User: The target is uroporphyrinogen-III C-methyltransferase from Cytophagales: MNSPKLTLVGAGPGDPELITLKAIKALKSADVVLYDHLASQDLLEYAETAELVYVGKRGHKRGISQEQINELIVEKAFEKGHVVRLKGGDPFVFGRGVEEINFVTERGIPASYIPGVSSVNSIGLSGIPLTDRNSADGYWVITGHKKDGSLSSDIALASQSNSTLVILMGMSKLAEIEAIFSSQERTNVPVAIIQHVSTQNEKLAIGTVGSLVALAEENELTNPAVIVIGEVVNALKNGFGEALKEQISIYQRVA

The starting binder is a nanobody, numbered sequentially along its chain: QVQLQESGGGLVQAGGSLRLSCAASGSTDNINIMGWYRQAPGKQRELVAHSFISGKTGYADSVKGRFTISRDNAKNTVYLQMNSLKPEDTAVYYCNAKQFPKPYITYDYWGQGTQVTVSS

The predicted pose of the binder on its target:
Amino acid sequence: MNSPKLTLVGAGPGDPELITLKAIKALKSADVVLYDHLASQDLLEYAETAELVYVGKRGHKRGISQEQINELIVEKAFEKGHVVRLKGGDPFVFGRGVEEINFVTERGIPASYIPGVSSVNSIGLSGIPLTDRNSADGYWVITGHKKDGSLSSDIALASQSNSTLVILMGMSKLAEIEAIFSSQERTNVPVAIIQHVSTQNEKLAIGTVGSLVALAEENELTNPAVIVIGEVVNALKNGFGEALKEQISIYQRVA
Amino acid sequence: QVQLQESGGGLVQAGGSLRLSCAASGSTDNINIMGWYRQAPGKQRELVAHSFISGKTGYADSVKGRFTISRDNAKNTVYLQMNSLKPEDTAVYYCNAKQFPKPYITYDYWGQGTQVTVSS
């Protein structure tokens, strides 16, 4: 019976080759792996001797609650020893990793964290740089909705800056985002929607933020998707950026 | 919708052998992981063995060297050959299948279990 511990592991954005060496080592040493639908199934093969416990959505139905996940981590740690919580992207980038660590450490279970490649860092695979000296002074990464389900007010602030705006979990808020930019007469700012970034099922649509709702509807884009607003969307010139975009199995540019 | 049909359990003398089978039926595309778990009376359910669609396998330490998992991917059937059985192997054995039909969609299925009893 191994001593209880939690290792919170970032699984990366979807491509299993974007896993870290530390994540692989943690998976190989796990007694239990708790995973959800956002982690690539190919990663589970690293956990040869671990119990594999799915804690995500079941088809179109809600999965177990975060509170139930937290309790299951503690239960499995005391029963089996080393729990690896395998989370999509990076657990500290809108992944609720802080809640999981605080819950188990309050109960005397030591915890550690292994970063993963976030979907934010992966947009370059779609031919869209996060920053470019000629196009952006920096970038904002903002949730599309807050804990109460409302749109983050920081989006309006970011829309007034010279920064790239990256919106996670924003697909239910497209009309509100469009309205913010329209109210500022900034309808011509380039926008990209990248569904399933880094995977073979990636979809990419590019247009202007003034037509954001239409862009998503006409291309049937759904979650999970990253919304990127800014001049960086078109920063790669001389064919290189377009060549990367054209390798994406579903790519649509709308004028 | 996947249904798992287990068979092959029963009563056996210590040192004997049994072979369990689990056939998946229904919408069986993309069943990438199949495995066996067991639960003895008064104990927690525990892993016995995994079989991955790649051909890779994994075993709990308590059965390593005695049990062999194998898989017929064309039939979506997994087998557990149990040799050198001990009274401690007495448990209900459950088949598990994990299905990944599309990115970000995962299903997890369990069989109803088959009793294995090893007498001394």

Model: Every structure and binding outcome discussed here is computed rather than measured.

User: Binder Asn32, in CDR1, only grazes target Gln41. What's the likely effect of Asn32→Tyr?

Model: Likely a large loss in binding, so the starting design remains the parent. Tyrosine meets target Gln41 and Glu45 and hydrogen-bonds to Asp42 and Glu45. Binder His50, however, switches its hydrogen bond from the backbone of target Ala50 to that of Glu48, suggesting that the ring disturbs the surrounding fit.

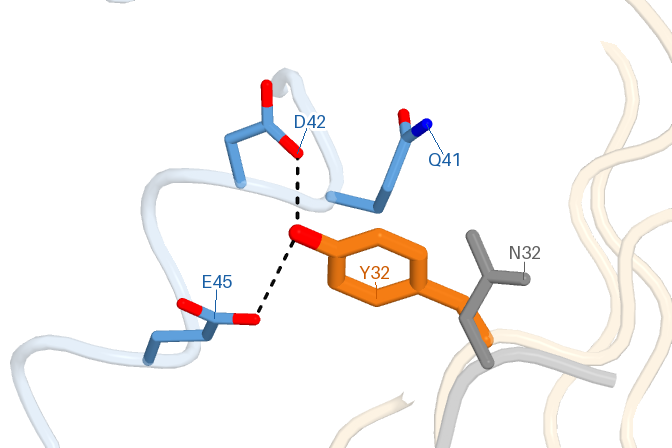
Asn32→Tyr beside target Gln41, Asp42 and Glu45, with the old side chain gray, the new one orange and target residues blue. In every panel, a dashed line is a polar contact in that particular model; the discussion ignores those that don't recur across predictions.

User: Ser54, in CDR2, hydrogen-bonds to target Glu45. Would you expect Ser54→Gly to help the binder engage?

Model: No, it should hinder engagement. Glycine makes no lasting target contact, and losing the hydroxyl's bond probably explains the drop.

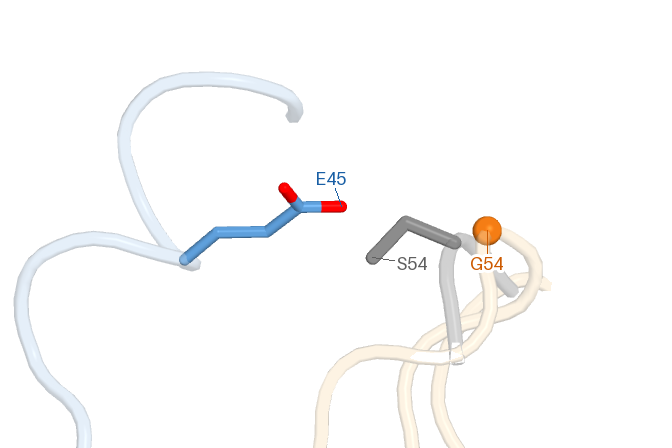
Ser54→Gly beside target Glu45.

User: Thr106, in CDR3, rests against target Tyr54. Is Thr106→Ala enhancing, neutral or detrimental for affinity?

Model: Enhancing, as predicted, and this variant becomes the parent. Alanine touches target His37 and Tyr54, and its backbone hydrogen-bonds to Tyr54. The smaller side chain probably lets the loop settle closer.

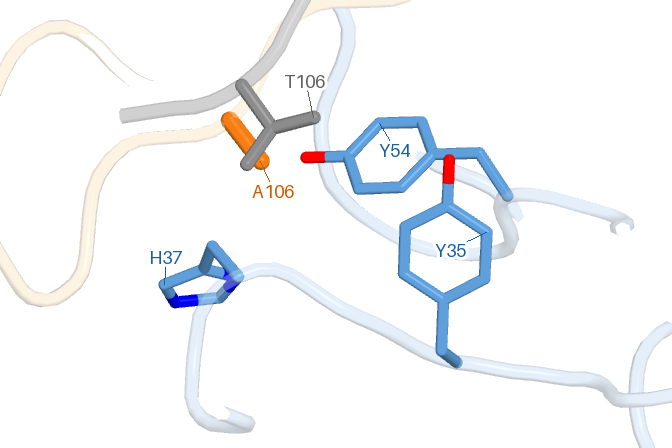
Thr106→Ala with target Tyr35, His37 and Tyr54.

User: Phe52, in CDR2, lies against target Leu44 and Glu45. What's the likely effect of Phe52→Arg?

Model: Likely a large loss in binding. The variant cannot be placed reliably, so its contacts are unknown. Despite the acid nearby, this spot may need a nonpolar surface covering target Leu44.

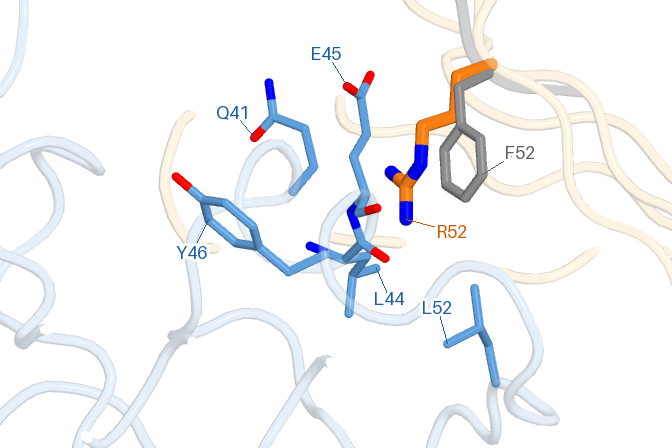
Phe52→Arg laid onto the parent's pose, near target Gln41, Leu44 and Glu45.

User: Phe100, in CDR3, contacts target Tyr35 and Gln41. Would you expect Phe100→Gln to help?

Model: Yes, it should help greatly, and it joins Ala106 in the new parent. Glutamine sits against target Gln41 and hydrogen-bonds to its backbone. Binder Asn32 and the backbone of binder Gln99 also gain bonds to Gln41, while binder Phe52 reaches target Glu48. A slimmer, polar side chain seems to allow a hydrogen-bond network here.

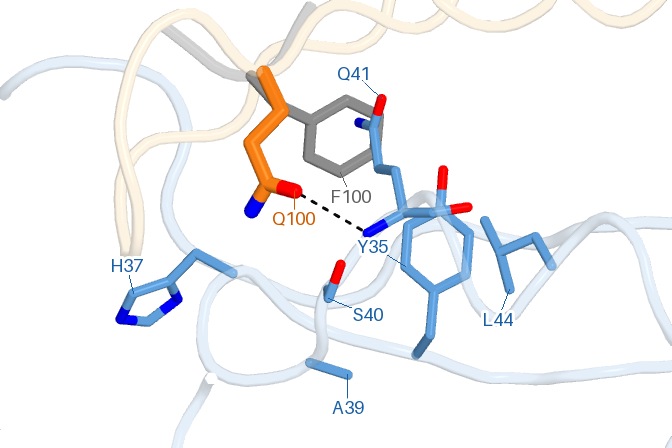
Phe100→Gln with target Tyr35, Gln41 and their neighbors.

User: Tyr104, in CDR3, nestles against target Leu38, His196 and Pro224 and hydrogen-bonds to the Pro13 backbone. How would you classify Tyr104→Trp?

Model: Neutral for predicted affinity, so the parent keeps tyrosine. Tryptophan loses the hydrogen bond but retains the other contacts, suggesting that ring packing matters more.

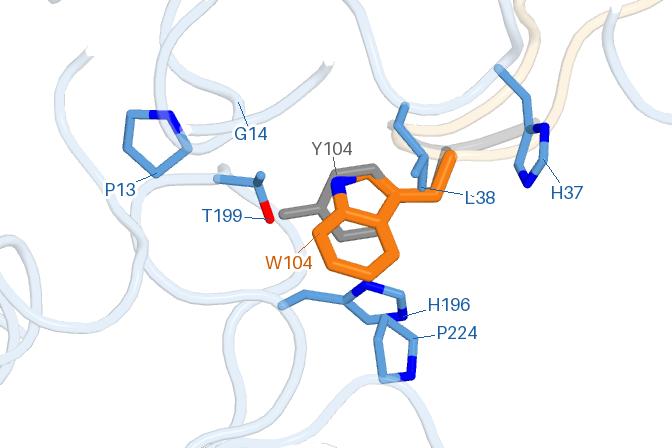
Tyr104→Trp among target Pro13, Leu38, His196 and Pro224.

User: Asp108, in CDR3, leans on target Tyr54. What's the likely effect of Asp108→Trp?

Model: Likely a large loss in binding. No trustworthy arrangement of the complex emerges, so contacts cannot explain it. The indole may simply be too bulky.

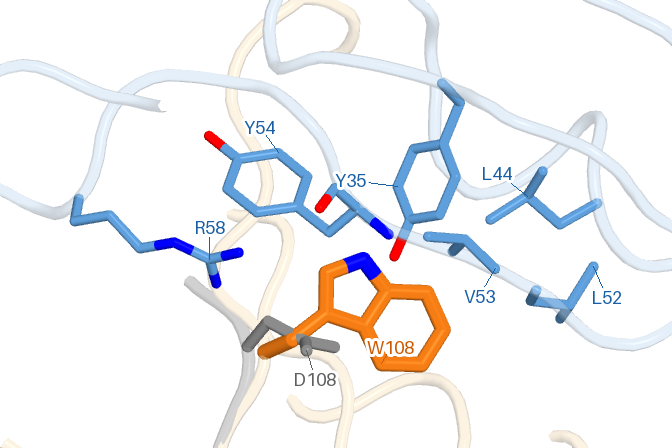
Asp108→Trp laid onto the parent's pose, near target Tyr35, Leu52, Tyr54 and Arg58.

User: Tyr59, in CDR2, only brushes target Glu48 and Thr49. Would you expect Tyr59→Arg to help?

Model: No, predicted engagement seems unaffected, and the parent stays. Arginine skims the same residues, probably too peripherally for its charge to pair usefully with target Glu48.

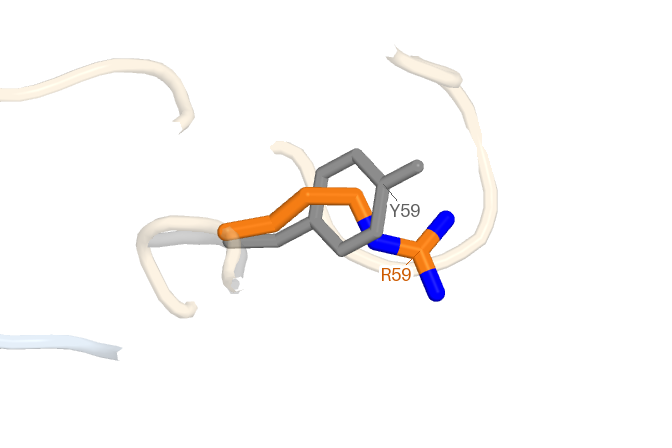
Tyr59→Arg, with no target residue close enough to draw.

User: Binder Asn32 now hydrogen-bonds to target Gln41. Is Asn32→Gln enhancing, neutral or detrimental?

Model: Neutral in the predictions, so asparagine stays. Glutamine touches target Gln41 without the hydrogen bond. That bond appears dispensable, and a flexible amide may fit more easily than the tyrosine tried in the starting design.

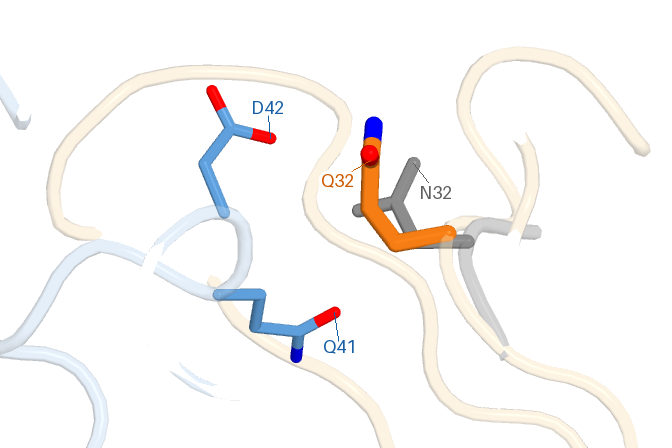
Asn32→Gln beside target Gln41 and Asp42.

User: Binder Ser54 still bonds to target Glu45. What's the likely effect of Ser54→Asp?

Model: Likely a large loss in binding, with no dependable pose to inspect. Like glycine, aspartate lacks the hydroxyl donor, and its negative charge probably also repels target Glu45.

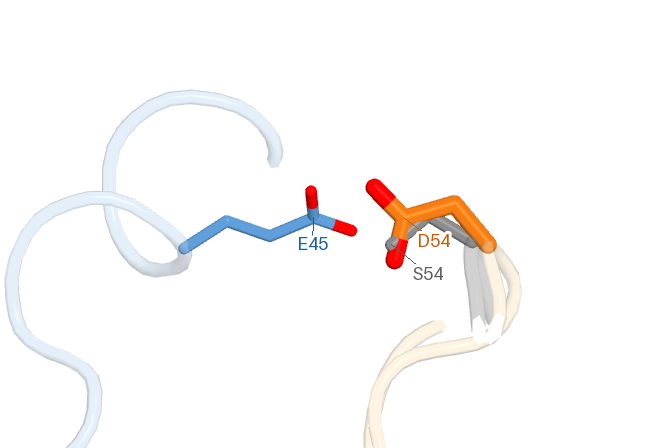
Ser54→Asp laid onto the parent's pose, beside target Glu45.

User: Pro103, in CDR3, sits against target Thr199 and Asn201. Would you expect Pro103→Ser to help?

Model: No, it should hinder engagement. Serine makes only glancing contact with target His37, His196 and Asn201. Binder Gln44 gains a hydrogen bond to target Glu79, and binder Gln100 to the target His37 backbone, but binder Tyr104 loses its bond to target Pro13. Proline probably supplies both packing and a useful loop shape.

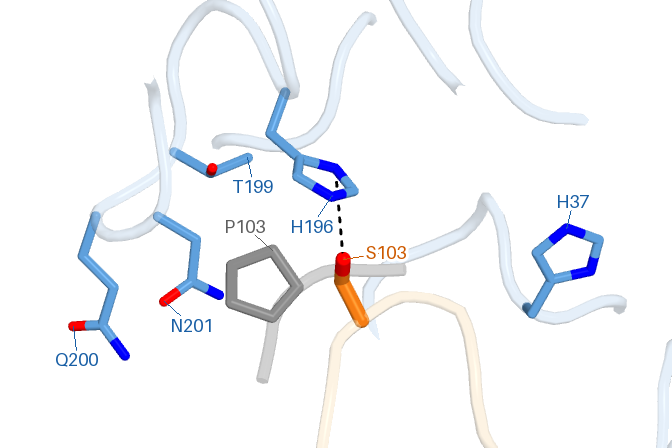
Pro103→Ser near target His37, His196, Thr199 and Asn201.

User: Binder Ala106 touches target His37 and Tyr54, with a backbone bond to the latter. How would you classify Ala106→Met?

Model: Detrimental to predicted affinity. Methionine spreads across target Tyr35, His37, Ser40, Gln41 and Tyr54, but the backbone bond disappears, and binder Lys98 no longer rests against target Tyr35. As with threonine, extra bulk may hold the backbone away.

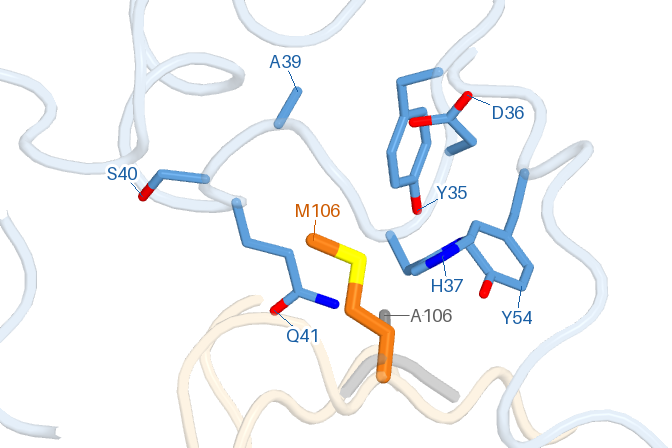
Ala106→Met among target Tyr35, His37, Ser40, Gln41 and Tyr54.

User: Binder Tyr59 remains at the fringe of target Glu48 and Thr49. What's the likely effect of Tyr59→Pro?

Model: Likely no real change, and the replacement is not kept. Proline just grazes target Thr49, again suggesting that this position contributes little.

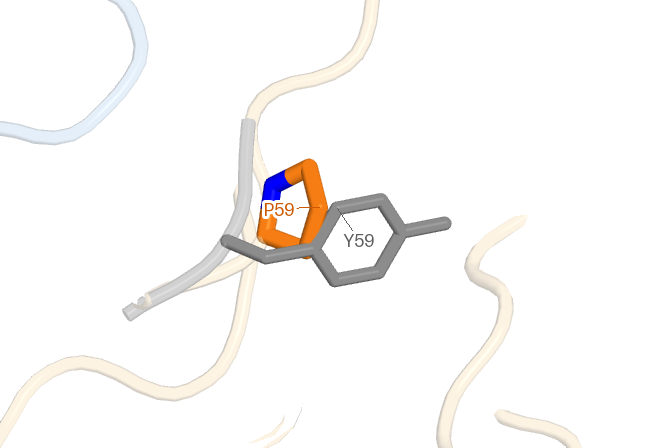
Tyr59→Pro, with no target residue near enough to show.

User: Binder Gln100 contacts target Gln41 and bonds to its backbone. Would you expect Gln100→Glu to help?

Model: No, it should severely hinder engagement. Glutamate hardly reaches target Gln41, and the binder shifts. Its Arg45, Lys56 and Pro101 gain contacts with target Lys80, Glu45 and His37, respectively, while its Phe52, Lys98 and Pro103 lose packing against target Glu48, Tyr35 and Thr199. The likely cause is exchanging an amide that donates hydrogen bonds for a charged group that cannot.

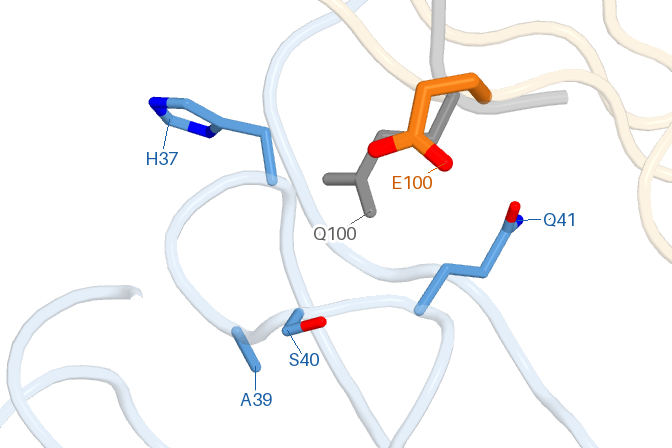
Gln100→Glu near target His37, Ala39, Ser40 and Gln41.

User: Binder Tyr104 still meets target Leu38, His196 and Pro224 and bonds to the Pro13 backbone. Is Tyr104→Phe enhancing, neutral or detrimental?

Model: Neutral as modelled, leaving the parent unchanged. Phenylalanine loses the bond, keeps the packing, and also lies against target Pro13, Gly14 and Thr199. As with tryptophan, an aromatic ring seems sufficient.

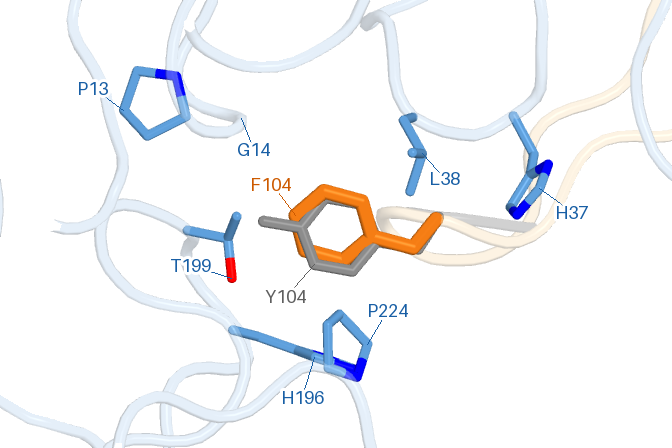
Tyr104→Phe among target Pro13, Gly14, Leu38, His196, Thr199 and Pro224.

User: Which design is best overall?

Model: The one carrying Thr106→Ala and Phe100→Gln, which has a confidently modelled interface and is predicted to bind far better than the start: QVQLQESGGGLVQAGGSLRLSCAASGSTDNINIMGWYRQAPGKQRELVAHSFISGKTGYADSVKGRFTISRDNAKNTVYLQMNSLKPEDTAVYYCNAKQQPKPYIAYDYWGQGTQVTVSS

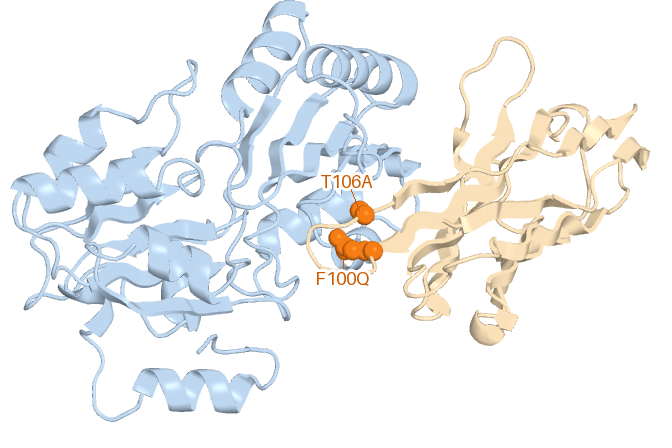
The final complex, with the target pale blue, the binder pale orange and the side chains that differ from the start as orange spheres.

User: What does this target want from a binder?

Model: The predictions favor a close-fitting CDR3: a neutral amide at binder position 100 to bond with the target Gln41 backbone, a small residue at 106 beside target Tyr54, proline at 103, and an aromatic ring at 104 against target Leu38, His196 and Pro224. In CDR2, they favor phenylalanine at 52 over target Leu44 and serine at 54 bonding to target Glu45. Binder Tyr37, His50 and Lys98 bond to the target backbone at Ala50 or Leu52, though no replacement tests them.

Binder position 59 appears tolerant, and 32 accepts either amide. The predictions argue against bulky replacements at 32, 106 and 108, acids at 54 and 100, arginine at 52, and giving up the hydroxyl at 54 or the proline at 103. They favor preserving the surrounding fit over simply adding contacts.